# A nanobody against a sugar ABC transporter substrate-binding protein

A phenylalanine sits on a strand of the target, with a valine and a leucine nearby and charged and polar residues around them. This surface belongs to a sugar ABC transporter substrate-binding protein from Gammaproteobacteria, and the binder facing it is a nanobody of 119 residues. Nothing here was measured experimentally: the structures and the effects on binding are computed predictions.

Target sequence: MQVKSLLAIGALVIAGPTFAKEYPVGGPVHVNGMEIASSYLLDIETDPMPMSMDMGKDVIHLETDVHATADNKWGFPADAWIPYLSVDYVVQKVGDSNFLEFGQMLPMSAADGSHYAHSVKMGGPGTYKVTLKYTAPDEKGYERHVDKATALPQWFKPFTETFTFKYPQ

Starting nanobody: QVQLQESGGGLVQPGGSLRLSCAASGFTLRFADLSWVRQAPGEGREWVSSILRFDDKPYYADSVKGRFTIARDNVKNTLYLLMDSLKSDDTAVYYCARGLRMSQGFVSWGQGTQVTVSS

Structure prediction before any mutation:
């Protein structure tokens, strides 16, 4: 007597962690005691909403992640987010000199940590060049000790990083 | 209070020249991103030129490159647009602007100055 038992193994769908999709722009690069990377995201909203926020089609959330390396000279723990940076951006489109977007990034927090970002309205599909200028925290009033016992060296001088990326990806 | 005031517009013949000025008060031009934009009758705003705090490098739209020169006078706190070889297509109200973004609008802008290029 043959007994046929079919065990239906239900597929357990385990939802993994959900993260906003990051599209690479550039880095990581190591400079001035920092690890620097850039990416863009889509459909990001912030509070407060800046008066200059781009809306609608072809808007990206352009960001830079800036974290101290272990050999930094500024007293940050390794991998600490660097506060009080001034980050200026310029976005140009390869082959279209009528496209120019620029501004100053804002510090913000997200579920995966703190970064600097701004919305950018892109000029449609293409290859883009972003130039990011990083200015040390003292521009925004971040103090450092200068006494013999606890002094830190002078801040790094402003510097740029330039990346080329495709949009959309 | 931040203010921008344009001047120097007028009527010129094709091939003529003008210098536009933008006097700034309430902020220091040296540390600002600055632009000229124009609006022809019945058209949207068109970016003309920028000079950025970033690197003090001028940027120009293709339609004006080689004919227009943007300049910043930090002593007078004044932005200029030197316009040469003017064409009828350059007829517009010209605005100077301080701001972060061309596509989102500017933080502040002036009232504009009319440039008319006609025979």
């Amino acid at each position: 007597m043959q007994v046929k038992s079919l065990l239906a193994i239900g597929a357990l769908v385990i939802a993994g962690p959900t993260f906003a999709k990051e599209y690479p722009v550039g880095g990581p690069v190591h400079v001035n005691g920092m690890e620097i990377a850039s990416s863009y995201l889509l459909d990001i909203e912030t509070d407060p909403m800046p008066m200059s926020m781009d809306m609608g089609k072809d808007v990206i959330h352009l960001e830079t992640d800036v974290h101290a390396t272990a050999d930094n000279k500024w007293g940050f723990p390794a991998d600490a987010w660097i506060p009080y940076l001034s980050v200026d951006y310029v976005v140009q489109k390869v082959g279209d000199s009528n496209f120019l977007e620029f501004g100053q990034m804002l510090p913000m927090s997200a579920a995966d940590g703190s970064h600097y970002a701004h919305s950018v309205k892109m000029g449609g599909p293409g290859t883009y060049k972003v130039t990011l200028k990083y200015t040390a925290p003292d521009e925004k009033g971040y103090e450092r000790h200068v006494d013999k016992a606890t002094a830190l060296p002078q801040w790094f001088k402003p510097f740029t990083e330039t990346f080329t990326f495709k949009y959309p990806q | 209070q931040v203010q921008l005031q344009e001047s120097g517009g007028g009527l010129v013949q094709p091939g003529g020249s003008l210098r536009l000025s933008c006097a700034a008060s309430g902020f220091t031009l040296r540390f600002a991103d600055l632009s000229w934009v124009r609006q022809a009758p019945g058209e949207g705003r068109e970016w003309v030129s920028s000079i950025l705090r970033f690197d003090d490098k001028p940027y120009y739209a293709d339609s004006v490159k080689g004919r227009f020169t943007i300049a910043r006078d930090n002593v007078k706190n004044t932005l200029y647009l030197l316009m040469d070889s003017l064409k009828s297509d350059d007829t517009a109200v010209y605005y100077c602007a301080r701001g972060l973004r061309m596509s989102q609008g500017f933080v502040s802008w002036g009232q504009g100055t009319q440039v008319t290029v006609s025979s």

Residues are numbered sequentially along each chain, without an antibody numbering scheme. Every change is made in the binder, and each round is compared with the template, the best design so far.

## CDR3 and the edge of CDR2

What happens when CDR3 gives up a side chain, with L100→G? The modelled interaction gets stronger, and this variant becomes the template. The leucine lay against target Q104 and made a backbone-to-backbone hydrogen bond with target G103. Glycine only grazes target F102, but binder D33 in CDR1 gains a hydrogen bond to target Q104. One reading is that the leucine was in the way of a better polar contact.

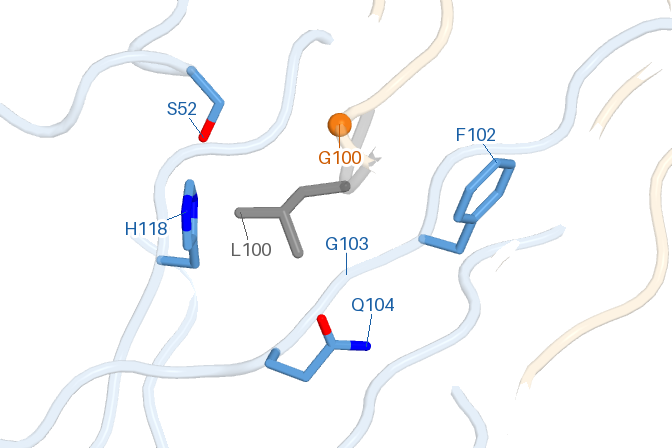
L100→G near target S52, F102, G103, Q104 and H118, with the old side chain gray, the new one orange and target residues blue. These views use one predicted model apiece and draw its polar contacts as dashes; the text counts only contacts that most of the models share.

How does a charge reversal in CDR2, D55→R, fare? Predicted affinity is far lower. The aspartate has no steady partner on the target, yet the arginine variant cannot be placed with confidence. The contacts do not explain this, though the new positive charge may sit badly near target K133.

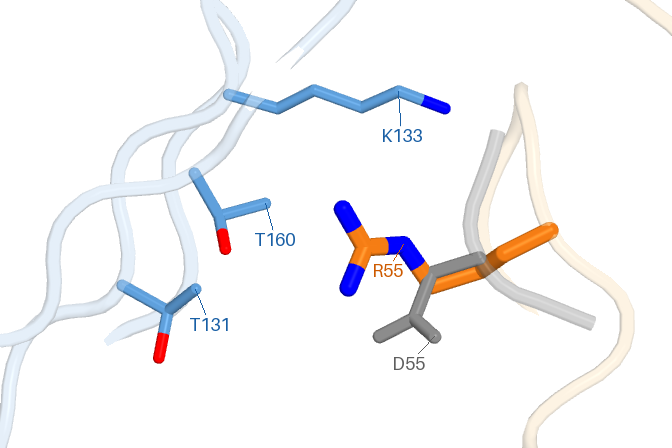
D55→R laid onto the template's pose, near target T131, K133 and T160.

And an arginine in CDR3, Q104→R? Predicted affinity is about the same, so the template keeps its glutamine. That residue rests on target S52 and D54 and hydrogen-bonds to D54 and the M53 backbone. Arginine finds no lasting contact, and binder S103 loses a hydrogen bond to target E101. Gains in CDR2 may compensate: binder R53 forms a salt bridge with target E139, and binder F54 reaches target T131 and T160.

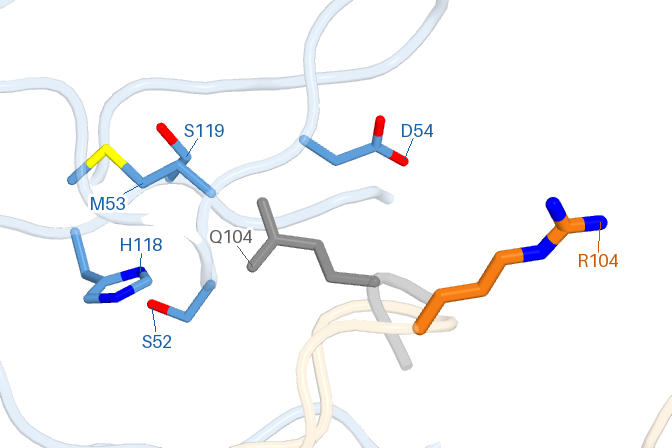
Q104→R beside target S52, M53, D54, H118 and S119.

What if both loops change together, with D55→G + R101→N? The variant is predicted to bind far more weakly. Position 55 has no steady contact either way. Binder R101, however, made salt bridges with target D54 and E101 and hydrogen bonds to target S52 and S119. The shorter, neutral asparagine instead bonds to target E101 and the backbone of F102, against which it also rests. Binder Q104 gains a hydrogen bond to target Y89, while binder D33 and S103 lose bonds to target Q104 and E101 respectively. Lost charge pairing or a floppier CDR2 could be responsible, and this round cannot separate them.

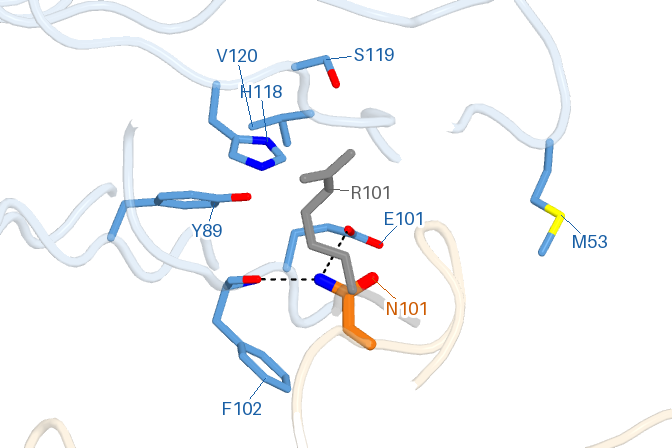
R101→N among target M53, Y89, E101, F102, H118 and S119.

## The hydrophobic patch

What do two larger side chains, S35→R + L52→F, do? They make the modelled interaction much weaker, leaving no reliable pose. Binder S35 in CDR1 just brushed target F102, while L52 in CDR2 nestled against target V90 and F102. Crowding is plausible, as is the cost of burying a charge beside a nonpolar ring, but neither change can be blamed alone.

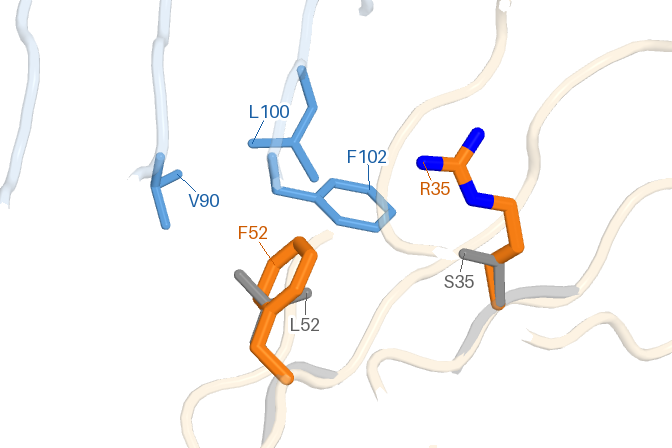
S35→R + L52→F laid onto the template's pose, facing target V90, L100 and F102.

Suppose only position 52 changes, with L52→Y? Again predicted affinity falls steeply, and the binder's placement is uncertain. Leucine offers a compact, nonpolar surface to target V90 and F102. Both variants with a ring here do badly, which suggests that the space is too tight for one.

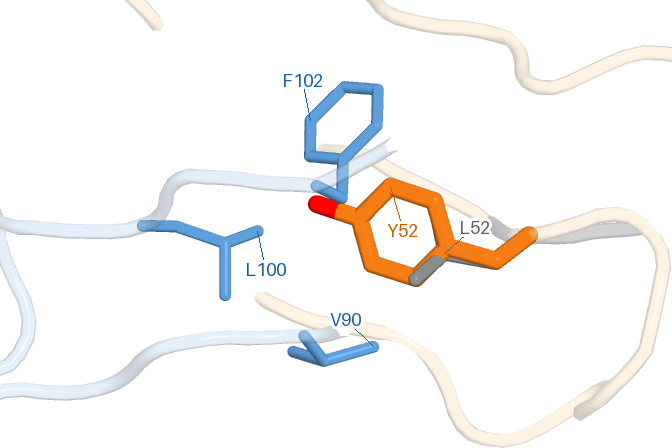
L52→Y overlaid on the template's pose, with target V90, L100 and F102.

Further along CDR2, what comes of Y59→S? Binding is predicted to be much weaker, and no dependable pose emerges. The tyrosine spreads over target V90, Q92 and L100. Serine retains a hydroxyl but is presumably too short to cover that surface.

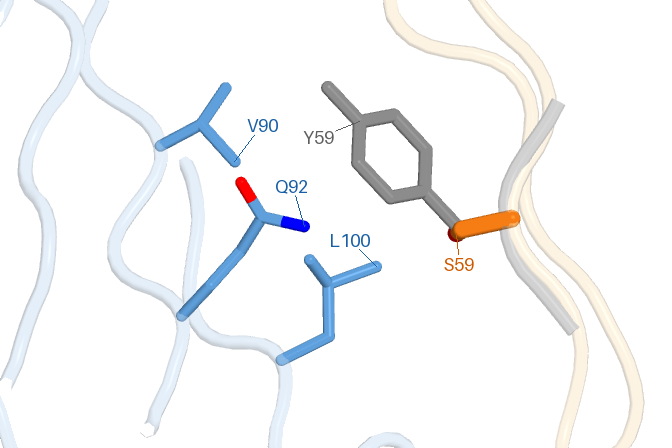
Y59→S overlaid on the template's pose, with target V90, Q92 and L100.

Then what about keeping the ring and dropping the hydroxyl, Y59→F? This too is predicted to bind far more weakly, without a trustworthy pose. Phenylalanine might be expected to cover the same target residues, so the hydroxyl appears to matter as well. The template shows no hydrogen bond from it to the target, and the reason remains open.

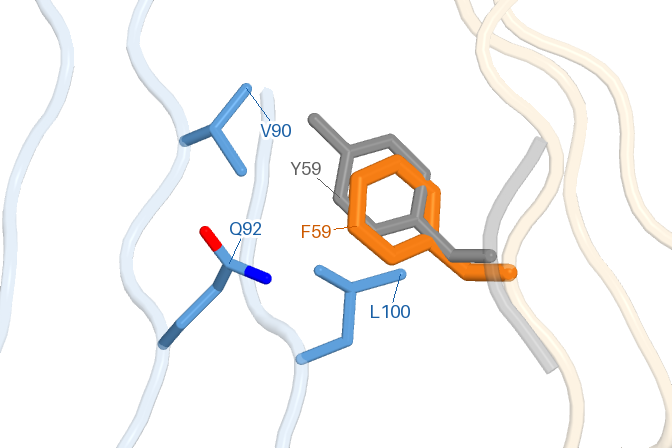
Y59→F next to target V90, Q92 and L100.

## Around target D88

Where does a pair of opposite charges, F54→E + Q104→R, take the design? Predicted affinity drops sharply, and the complex has no convincing arrangement. Binder F54 in CDR2 lay against target D88 and K133, with a backbone hydrogen bond to K133, while binder Q104 met target S52, M53 and D54. Since Q104→R alone made little difference, suspicion falls on the glutamate, which replaces a nonpolar surface with a negative charge near the acidic D88.

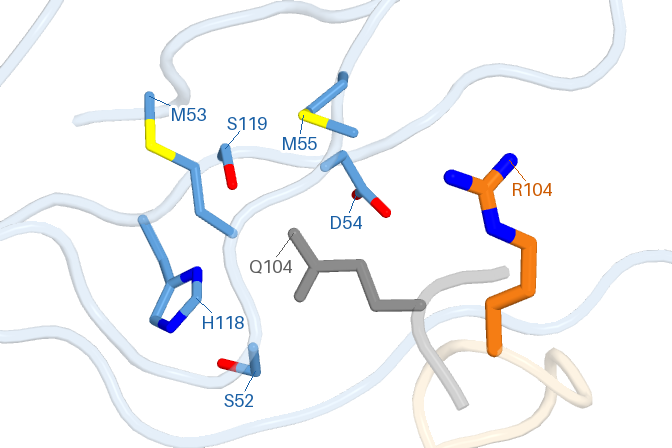
Q104→R, with the variant laid onto the template's pose, near target S52, M53, D54 and M55.

How about D33→P + R53→Y, across CDR1 and CDR2? The modelled interaction becomes far weaker, and no pose can be trusted. Binder D33 touched target F102 and hydrogen-bonded to target Q104; binder R53 paired with target D88 and leaned on that same glutamine. Proline cannot supply the side-chain hydrogen bond, nor tyrosine the salt bridge, so either loss could contribute.

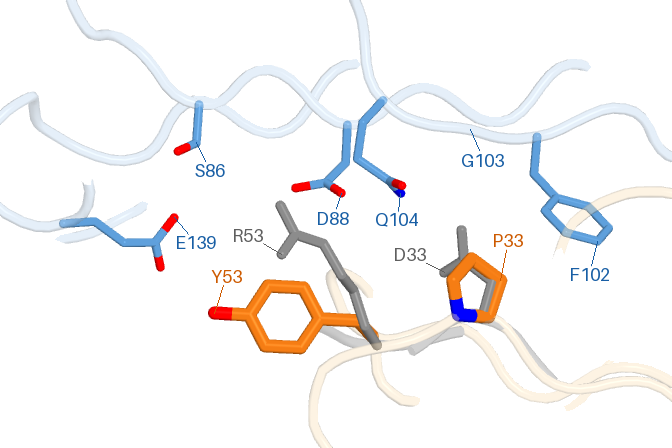
D33→P + R53→Y laid onto the template's pose, among target D88, F102, Q104 and E139.

What does a flexible side chain do in place of a ring, with F54→M? The variant is predicted to bind more tightly and becomes the template, now carrying G100 and M54. Methionine keeps the contacts with target D88 and K133, including the backbone hydrogen bond, and extends to target Y89, V90 and T131. Binder R53 also gains a salt bridge with target E139. A pliable nonpolar chain probably follows these strands more closely than a rigid ring does.

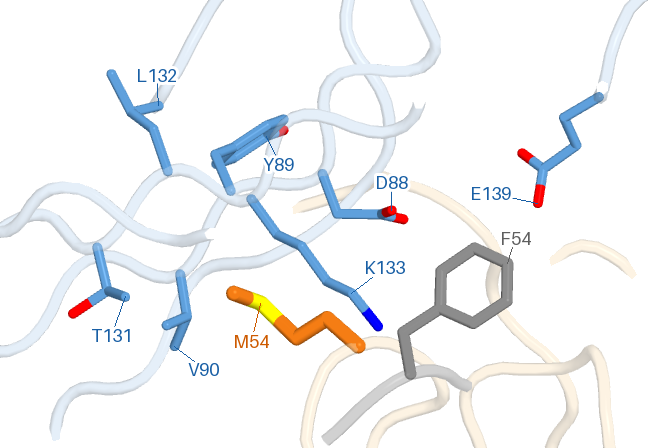
F54→M against target D88, Y89, V90, T131, K133 and E139.

And if CDR1 acquires a ring, through D33→Y? Predicted affinity is lower, so D33 stays. In this template the aspartate simply rests against target F102. Tyrosine keeps that contact, adds packing and hydrogen bonds at target G103 and Q104, and bonds to target D88. But binder M54 loses its hold on target D88, Y89 and V90. The new contacts seem to cost a neighbour more than they are worth.

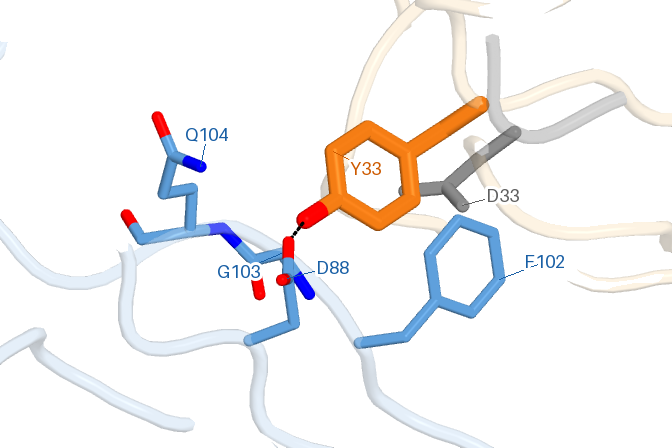
D33→Y with target D88, F102, G103 and Q104.

What follows from making a CDR2 residue nonpolar, with R53→L? The design is predicted to bind much more weakly. Arginine formed salt bridges with target D88 and E139, whereas leucine holds on to nothing. Because this change comes alone, it is good evidence that these acids favor a long, positively charged partner.

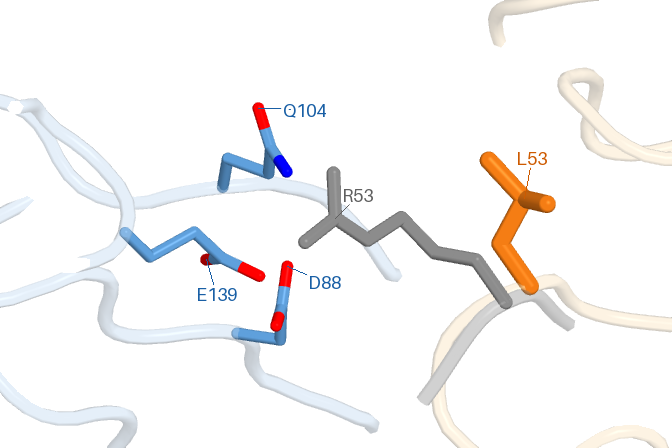
R53→L near target D88, Q104 and E139.

## Along target L100, E101 and F102

How does leucine fare elsewhere in CDR2, as Y59→L? The modelled interaction is much weaker, with no settled pose. The template's tyrosine covers target V90 and L100, which sound like natural partners for leucine. Taken with serine and phenylalanine, the result suggests that this position needs the ring and its hydroxyl together.

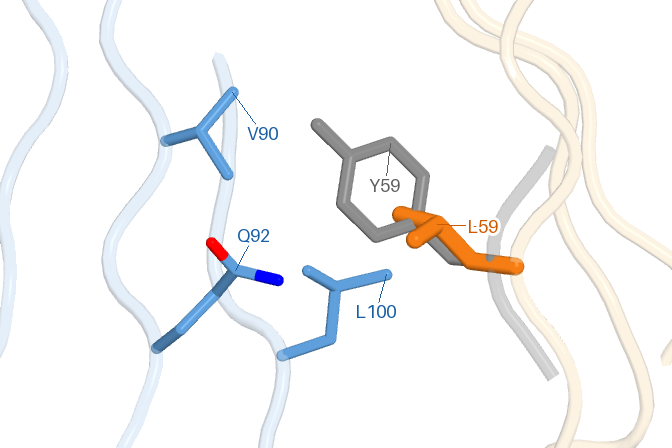
Y59→L beside target V90, Q92 and L100.

What would you expect from branched side chains in CDR2 and CDR3, S50→I + G100→T? Predicted affinity goes down, and neither is kept. Isoleucine presses on target L100 and F102, which serine only skimmed, while threonine, like glycine, has no steady contact. The pose shifts: binder F106 meets target F102, but binder R53 loses its salt bridge with target E139. Added bulk may move the binder off a better position, although which change does so is unresolved.

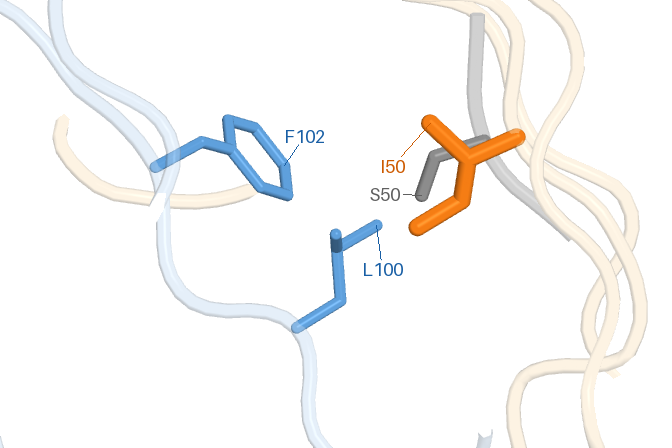
S50→I facing target L100 and F102.

What of two neutral, polar neighbours in CDR3, G100→Q + R101→T? Together they strengthen the modelled interaction, and both enter the template. Beforehand, binder G100 had no steady contact, and R101 only brushed target F102, its earlier salt bridges absent from this model. Now binder Q100 lies against target H118 and hydrogen-bonds to it, while T101 bonds to target E101 and touches both E101 and F102. Putting two nearly idle positions to work probably explains the gain, but the credit belongs to the pair.

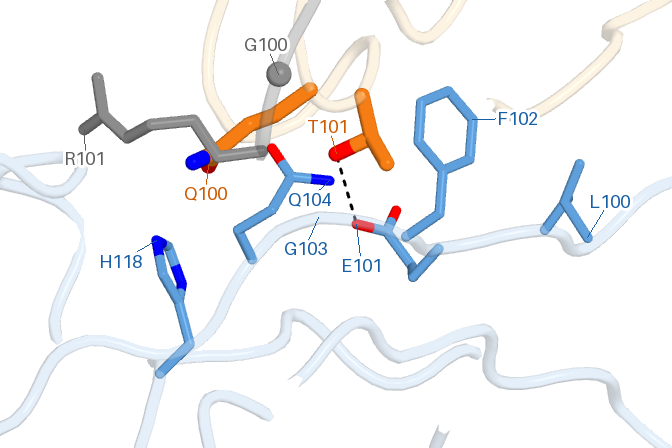
G100→Q + R101→T, with the old binder laid onto the new pose, near target E101, F102, Q104 and H118.

What happens with an acid in CDR2, S50→E? Far weaker binding is predicted, and the binder cannot be reliably positioned. The template's small serine sits directly against target F102. Glutamate would probably crowd that ring and bury a charge in nonpolar surroundings.

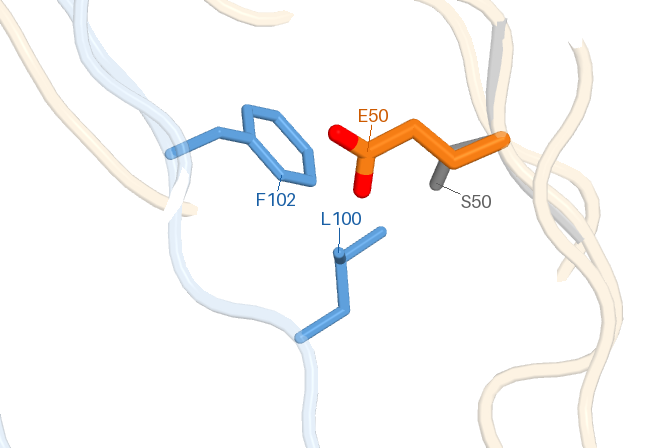
S50→E laid onto the template's pose, by target L100 and F102.

## The whole interface

The best design carries F54→M + L100→Q + R101→T relative to the start, and its predicted affinity is far higher. Its modelled interface is a confident one.

Final nanobody: QVQLQESGGGLVQPGGSLRLSCAASGFTLRFADLSWVRQAPGEGREWVSSILRMDDKPYYADSVKGRFTIARDNVKNTLYLLMDSLKSDDTAVYYCARGQTMSQGFVSWGQGTQVTVSS

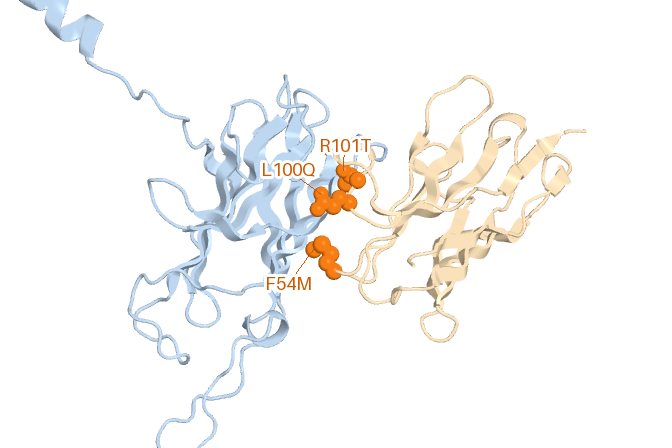
The whole final complex, with the target pale blue, the binder pale orange and the side chains that differ from the start as orange spheres.

So what does this target want? The predictions favor a close fit of CDR2 over target V90, L100 and F102, using a small, neutral residue at binder position 50, leucine at 52 and tyrosine at 59. Beside that patch, they favor arginine at binder position 53 to pair with target D88 and E139, and a flexible, nonpolar methionine at 54.

In CDR3, the favored pair is Q100 and T101, offering hydrogen bonds to target H118 and E101, while binder position 104 tolerates either glutamine or arginine. In CDR1, D33 meets target F102 and Q104. Framework residues W47, D62 and K65 also touch the target loop containing S97, N98 and L100, but their importance is untested.

The predictions argue against a ring at binder position 33 or 52, an acid at 50 and probably 54, arginine at 55, and giving up R53 or Y59. They also favor judging a change by the whole interface, since a side chain can gain contacts while its neighbours lose theirs.